How does a binder grip a small helical surface where hydrophobic side chains lie among charges of both signs? It has to cover the greasy parts while offering partners to the polar groups it takes out of water. That is the problem this site on a bacterial phage integrase poses for a nanobody.

The target sequence is: MTPLRQRMLEDMGIRNFAENTQLSYVQQVSAFARYFDRSPEELGPEQVRVYQSHLVQTKKLAPSSVGTATAALRFLYRVTLKRDWR

The starting nanobody is: EVQLVESGGGLVQPGRSLTLSCAASGFSFRFHALGWYRQAPGKQRELVAAIIVRLPNYADSVKGRFTISRDNAKNSIYLQMNSLRPEDTALYYCAKESDSSPSLGGRGPYDYWGQGTQVTVSS

A model of the two together, with the target as the first chain:
């Protein structure tokens, strides 16, 4: 089975994402995985909502930063994991 | 071929500092987690610090004293070791996280290792 990081990078590469965007998405997904101490494959929409609330309410990130994290997670689940996220 | 070459080890007095370097080649450096492990005589290797992109993590025993960093232009990671203690004496290895890792967090497993650089902290 292809490792999750490698699958995500391949999907972004096919879509000609800029390298800085790819690095940002890998970092955002890694931070998400660390927050729950689990692989994103074991997590779902409820965990994404909890994480988004954490970024807004606890870390108090600006909307653009929260938007970047949201975009990375949406890409991971919809494109790489092929799940019907919302 | 994956190659990891450590440097910067030495003998230092307690309380002093060292910087370790690891030059990496043979893989897509920017997207992989890399880390520092150490092995003291008679003990198992233990994680010291790892970094994925710009996200570091540290063993509890070194938090606040050690800083991992990476330089993508030089394909290198560094370990700044401050306030060194005798218990930091070990062979320090640079390592690359496995492509088969199920985690994006830099938690391993690690599949390639350098030869190590010795750090000795003694009066």
């Amino acid at each position: 089975m292809t490792p999750l990081r490698q699958r995500m990078l391949e999907d972004m590469g096919i879509r000609n994402f800029a390298e800085n965007t790819q690095l940002s998405y890998v970092q955002q997904v890694s931070a998400f995985a660390r927050y729950f101490d689990r692989s994103p494959e074991e997590l779902g929409p409820e965990q994404v909502r909890v994480y988004q609330s954490h970024l807004v309410q606890t870390k108090k990130l600006a909307p653009s930063s929260v938007g970047t994290a949201t975009a990375a997670l949406r890409f991971l689940y919809r494109v790489t994991l092929k799940r019907d996220w919302r | 071929e994956v190659q990891l070459v450590e440097s910067g080890g030495g003998l230092v007095q307690p309380g002093r500092s060292l910087t370790l370097s690891c030059a990496a080649s043979g893989f897509s450096f920017r997207f992989h987690a890399l880390g520092w492990y150490r092995q003291a005589p008679g003990k198992q290797r233990e994680l010291v610090a790892a970094i994925i992109v710009r996200l570091p993590n540290y063993a509890d025993s070194v938090k606040g004293r050690f800083t991992i960093s990476r330089d993508n232009a030089k394909n290198s990671i560094y370990l700044q070791m401050n306030s060194l203690r005798p218990e930091d004496t070990a062979l320090y290895y640079c390592a690359k996280e496995s492509d088969s890792s199920p985690s994006l967090g830099g938690r391993g497993p690690y599949d390639y290792w350098g030869q190590g650089t010795q750090v000795t902290v003694s009066s």

All structures and effects on binding here are computed by a model, not measured. Numbering runs sequentially along each chain rather than by an antibody scheme, and residues are the nanobody's unless marked as the target's. Each mutant is made from the running best and compared with it.

What happens with P56Y + E97Q, given that Pro56 in CDR2 makes a backbone hydrogen bond to target Arg34, and Glu97 in CDR3 a salt bridge with target Arg5? The mutant ranks lower than the start. The model cannot place it reliably; neutralizing the glutamate is a plausible cause, though the tyrosine may contribute.

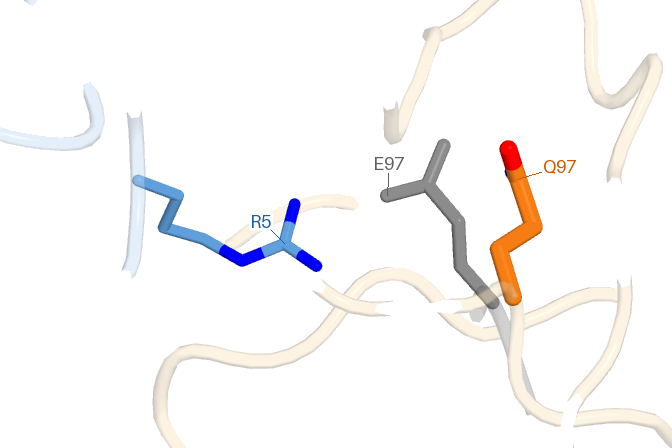
E97Q is overlaid on the earlier pose beside target Arg5, with the old side chain gray, the new one orange and the target blue. In every panel, a dashed line is a polar contact in that particular model; the text counts only contacts that most of the models share.

Arg30 in CDR1 forms a salt bridge with target Glu19, while Asp99 in CDR3 grazes target Pro3. How does R30S + D99P fare? It is expected to reduce affinity sharply, and its position is uncertain. Serine cannot supply the charge, and proline may distort the loop.

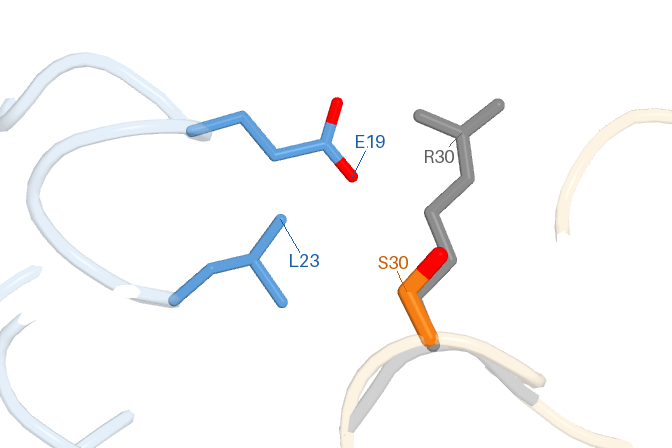
R30S is overlaid on the earlier pose near target Glu19 and Leu23.

What if that lightly touching Asp99 changes alone, as D99L? This ranks far lower, with no dependable pose. So slight a contact does not explain the loss, although the aspartate might help shape CDR3.

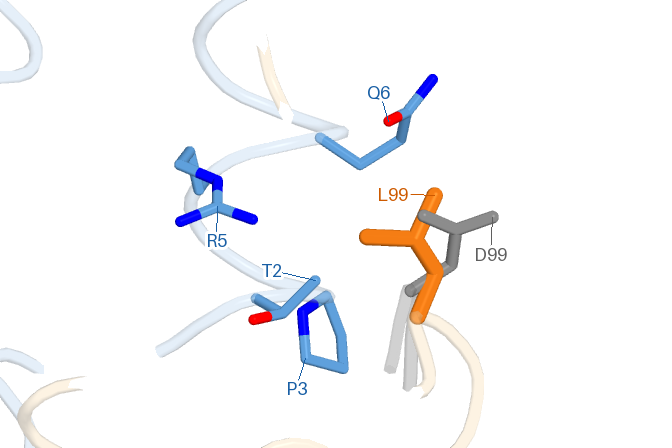
D99L appears with target Thr2, Pro3, Arg5 and Gln6.

Ile52 in CDR2 rests on target Ser30. Leu104 in CDR3 makes a backbone hydrogen bond to that serine and lies against target Leu4 and Arg5. What does I52L + L104F do? It ranks far higher and becomes the running best. Leu52 now meets target Arg5, while Phe104 spreads across target Leu4, Arg5, Met8, Val29, Ser30 and Pro40, its backbone bond moving to the arginine. The larger ring probably fills this mostly nonpolar patch better, but neither replacement is tested alone.

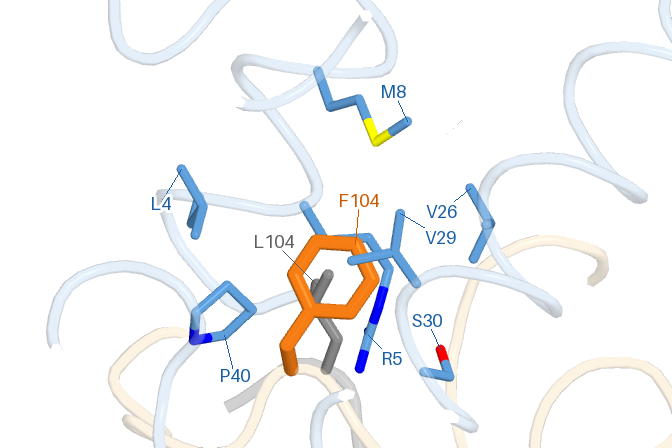
L104F is shown among target Leu4, Arg5, Met8, Val26, Val29, Ser30 and Pro40.

Phe31 in CDR1 covers target Leu9, Gln22, Leu23 and Val26, and Leu55 in CDR2 covers target Gln27, Ser30, Ala31 and Arg34. Each also makes a backbone hydrogen bond. Where does F31Q + L55S rank? Far lower, and no convincing complex emerges. Polar side chains presumably cover these helical surfaces poorly.

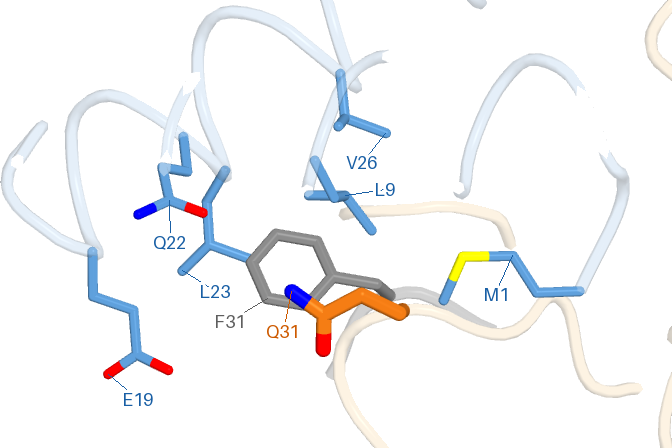
F31Q is overlaid on the earlier pose near target Leu9, Gln22, Leu23 and Val26.

What comes of S101H, at a CDR3 serine that just brushes target Thr2 and Pro3? The replacement is expected to enhance affinity and is carried forward. His101 has no lasting target contact, so the reason is unclear, though Phe31 gains a contact with target Glu19.

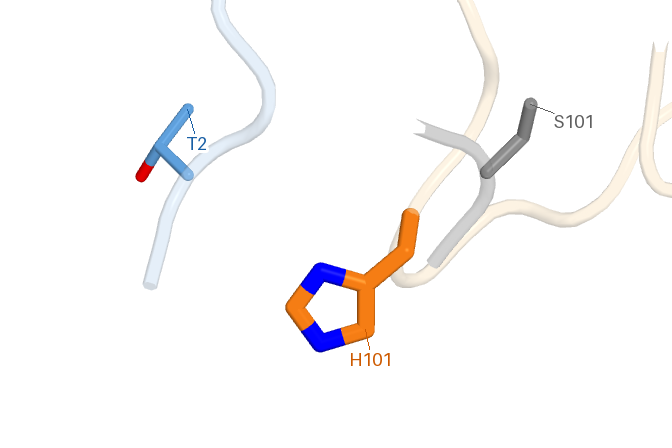
S101H is shown beside target Thr2.

His32 in CDR1 hardly reaches target Arg5, and Pro56 has its backbone bond to target Arg34. How does H32N + P56T compare? It ranks higher, and both replacements join the running best. Asn32 lies against target Met1 and hydrogen-bonds to its backbone, while Thr56 keeps the bond that proline made. Phe31 picks up a backbone bond to target Arg5, although Leu55 loses its own to target Arg34 and Phe104 leaves target Met8. The new hold on the target's first residue may help, but threonine could share the credit.

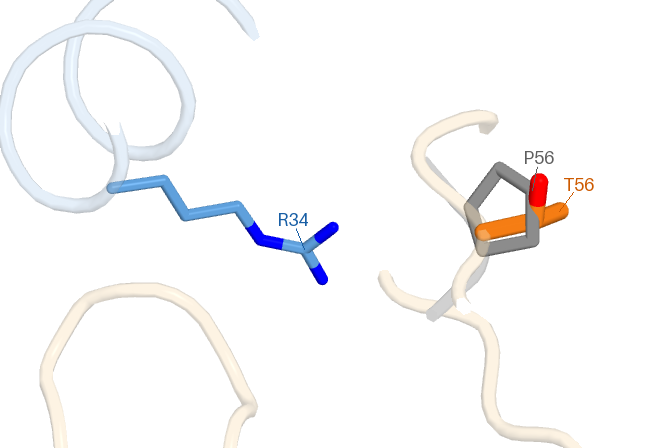
P56T is shown beside target Arg34.

Ser28 in CDR1 only skims target Met1, so what follows from S28D? Predicted affinity is about unchanged, and the running best stays. Asp28 finds no steady partner on the target, suggesting that its charge remains in water.

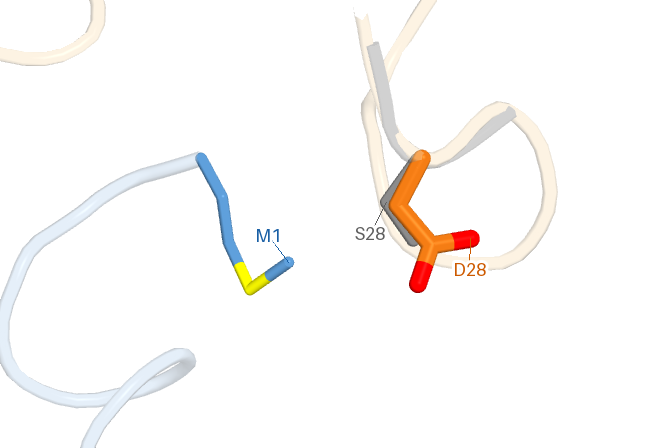
S28D appears with target Met1.

Glu97 pairs with target Arg5, whereas Arg107 in CDR3 lies against target Arg34 despite their like charges. What is the net effect of E97K + R107S? The mutant ranks far lower and cannot be placed with confidence. Any relief from removing Arg107 is probably outweighed by its lost packing or by setting a positive lysine near target Arg5.

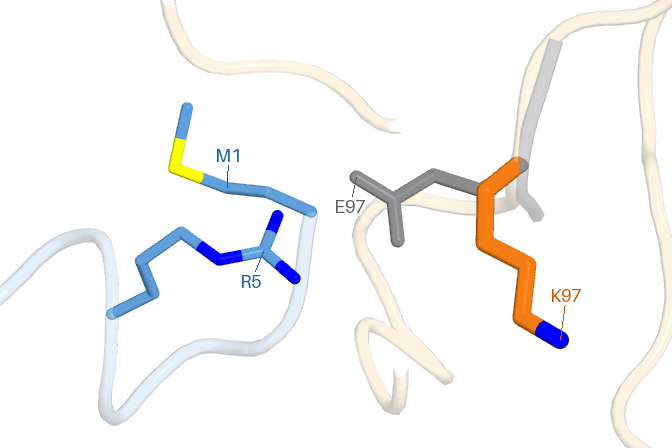
E97K is overlaid on the earlier pose near target Met1 and Arg5.

What about N32Y + S103G, when Asn32 holds target Met1 and Ser103 in CDR3 grazes target Thr2 and Arg5? A large reduction in affinity is expected. Tyr32 gives up target Met1 and merely brushes target Arg5 and Gln6. Gly103 gains a backbone bond to target Arg5 as Phe104 loses one. New contacts elsewhere, including a salt bridge from Arg107 to target Asp37, apparently cannot offset the lost hold or a more flexible loop.

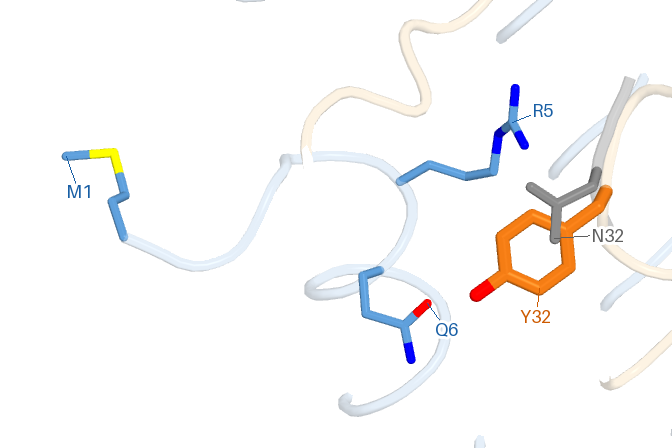
N32Y is shown with target Met1, Arg5 and Gln6.

Leu55 lies along the target helix from Gln27 to Arg34, and Phe104 covers the patch around target Leu4, Val29 and Pro40. How does L55E + F104P rank? It falls far lower. Glu55 forms a salt bridge with target Arg34 but loses leucine's other contacts, Pro104 rests only on target Ser39, and Thr56 loses its backbone bond. One ion pair seems a poor exchange for so much packing.

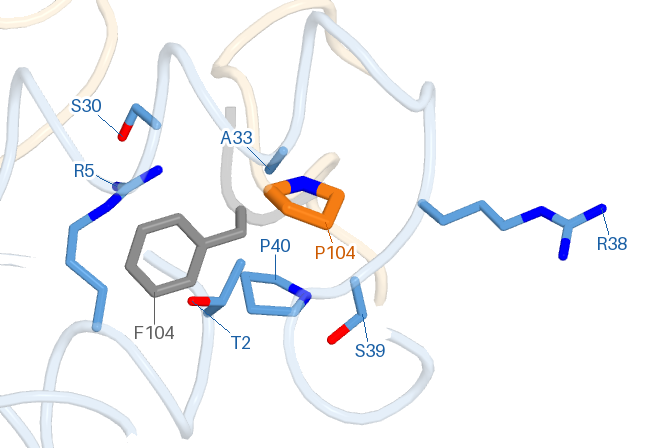
F104P appears with target Arg5, Ser30, Ala33, Ser39 and Pro40.

What does an added methyl group do in S98T, at a CDR3 serine in faint contact with target Met1? It is expected to reduce affinity greatly. Thr98 keeps that faint contact, but the nanobody shifts: Arg54 displaces Arg30 as the partner of target Glu19, and Phe31 trades target Gln22 for target Gln6. Perhaps the branched side chain alters the loop's shape.

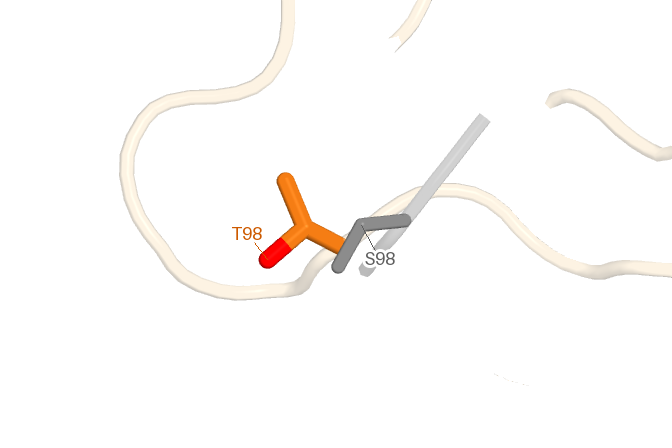
S98T is shown with no target residue near enough to draw.

Leu52 packs against target Arg5, and Glu97 balances that arginine's charge. What results from L52Q + E97V? The mutant ranks far lower, leaving the model unsure where it sits. Losing both nonpolar cover and an opposite charge likely leaves the arginine poorly accommodated.

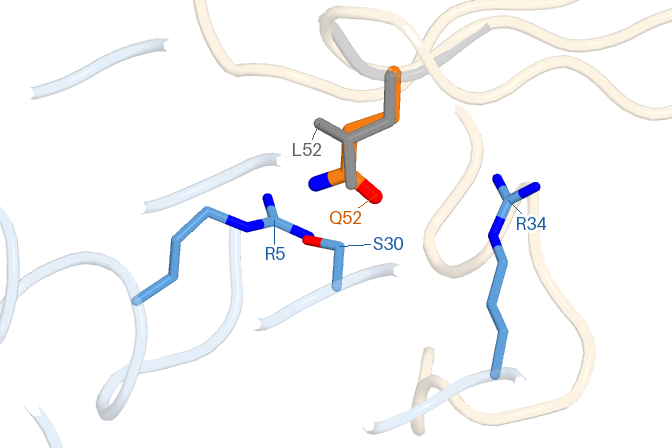
L52Q is overlaid on the earlier pose near target Arg5, Ser30 and Arg34.

Arg54 in CDR2 makes a backbone hydrogen bond to target Gln27, and Gly106 in CDR3 skims target Arg5 and Arg34. Where does R54Y + G106A land? It ranks lower. Tyr54 leans on target Gln27 without the bond, and Ala106 has no persistent contact. Either the missing bond or reduced backbone freedom could be responsible.

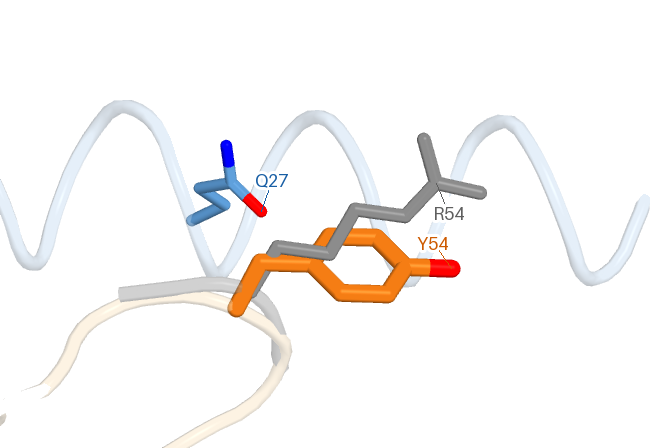
R54Y is shown beside target Gln27.

How does L55V + N57I do, given that Leu55 spans target Gln27, Ser30, Ala31 and Arg34, while nearby Asn57 scarcely meets the arginine? Expected affinity is much reduced. Ile57 packs against target Arg34, and Arg54 and Phe104 gain contacts, but Val55 misses target Ser30 and Ala31 and Phe31 loses its backbone bond. Valine may be too short here, though its effect is not isolated.

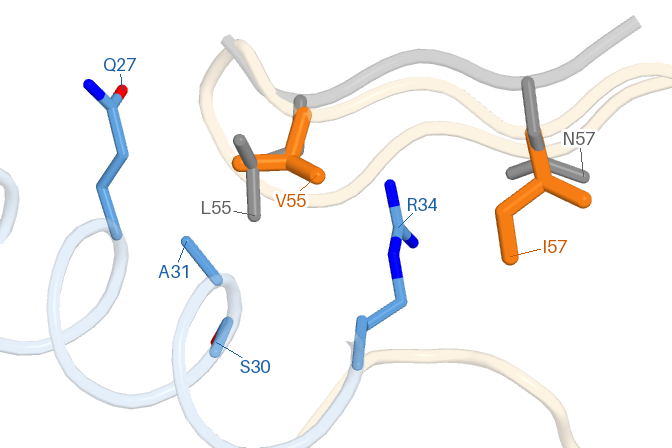
L55V + N57I appears with target Gln27, Ser30, Ala31 and Arg34.

Gly105 in CDR3 makes a backbone hydrogen bond to target Arg34. What happens when G105L gives it a side chain? The mutant ranks lower. Leu105 touches target Ala33 and Arg34, but the bond disappears, as does the one from Phe104 to target Arg5, and contacts at Arg30 and Arg107 change. Glycine probably permits a loop shape that supports both bonds.

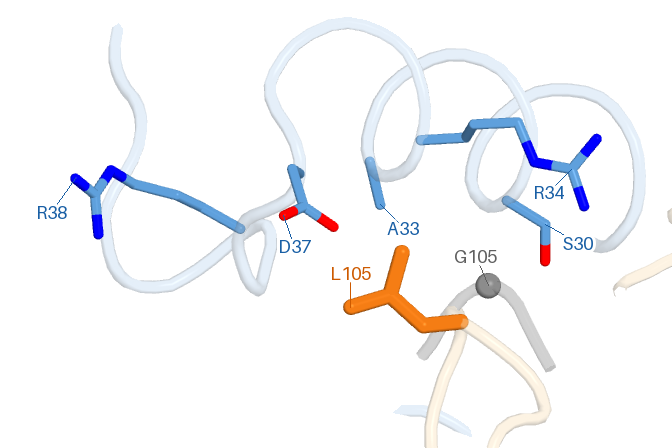
G105L is shown with target Ser30, Ala33, Arg34, Asp37 and Arg38.

With Arg30 paired to target Glu19 and Phe104 on its nonpolar patch, what does R30A + F104P bring? It is expected to reduce affinity steeply, and no reliable pose is found. Losing the charge, losing the ring and constraining the backbone with proline could all contribute.

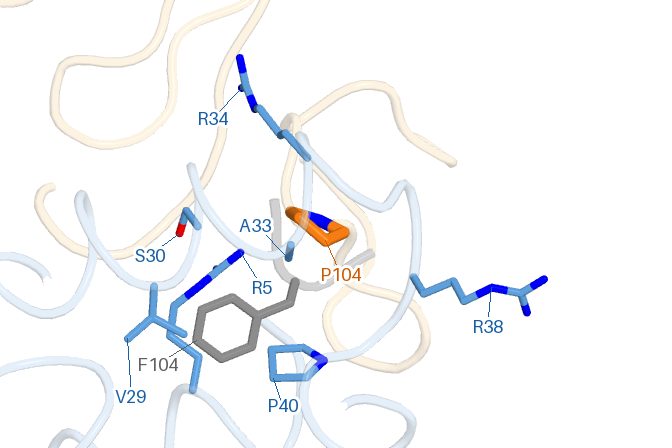
F104P is overlaid on the earlier pose near target Arg5, Val29, Ser30, Ala33 and Pro40.

The best design overall carries H32N + I52L + P56T + S101H + L104F. It ranks far higher than the start, and its interface is predicted with confidence.

Its sequence is: EVQLVESGGGLVQPGRSLTLSCAASGFSFRFNALGWYRQAPGKQRELVAAILVRLTNYADSVKGRFTISRDNAKNSIYLQMNSLRPEDTALYYCAKESDSHPSFGGRGPYDYWGQGTQVTVSS

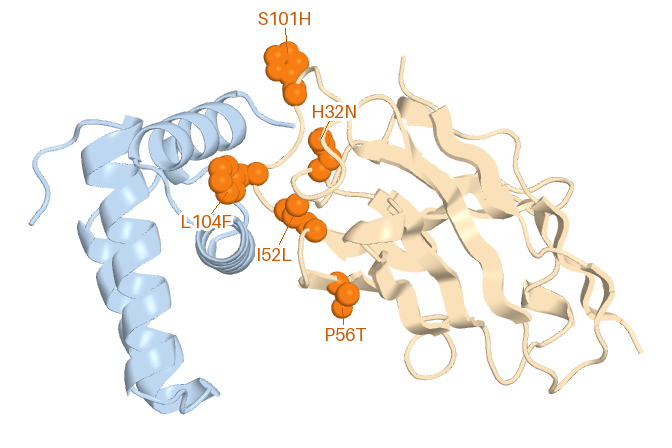
The whole final complex shows the target in pale blue and the nanobody in pale orange, with side chains that differ from the start as orange spheres.

For this target, the predictions favor large hydrophobic side chains at three positions: Phe104 against target Leu4, Val29 and Pro40, Phe31 against target Leu9, Leu23 and Val26, and Leu55 along the target helix from Gln27 to Arg34. Around them they favor complementary charges, with Arg30 facing target Glu19 and Glu97 facing target Arg5, which Leu52 also covers. Short polar side chains, Asn32 and Asp99, hydrogen-bond to the backbone of target Met1, while Thr56 and Gly105 hold target Arg34 through backbone bonds. Much of this evidence comes from paired replacements, so individual contributions remain inferences.

The predictions disfavor shrinking the hydrophobic anchors or making them polar, and removing or reversing the paired charges. They also argue for keeping Ser98, Asp99 and Gly105 in CDR3, where single replacements rank lower, and His101, which ranks higher than serine without any steady target contact.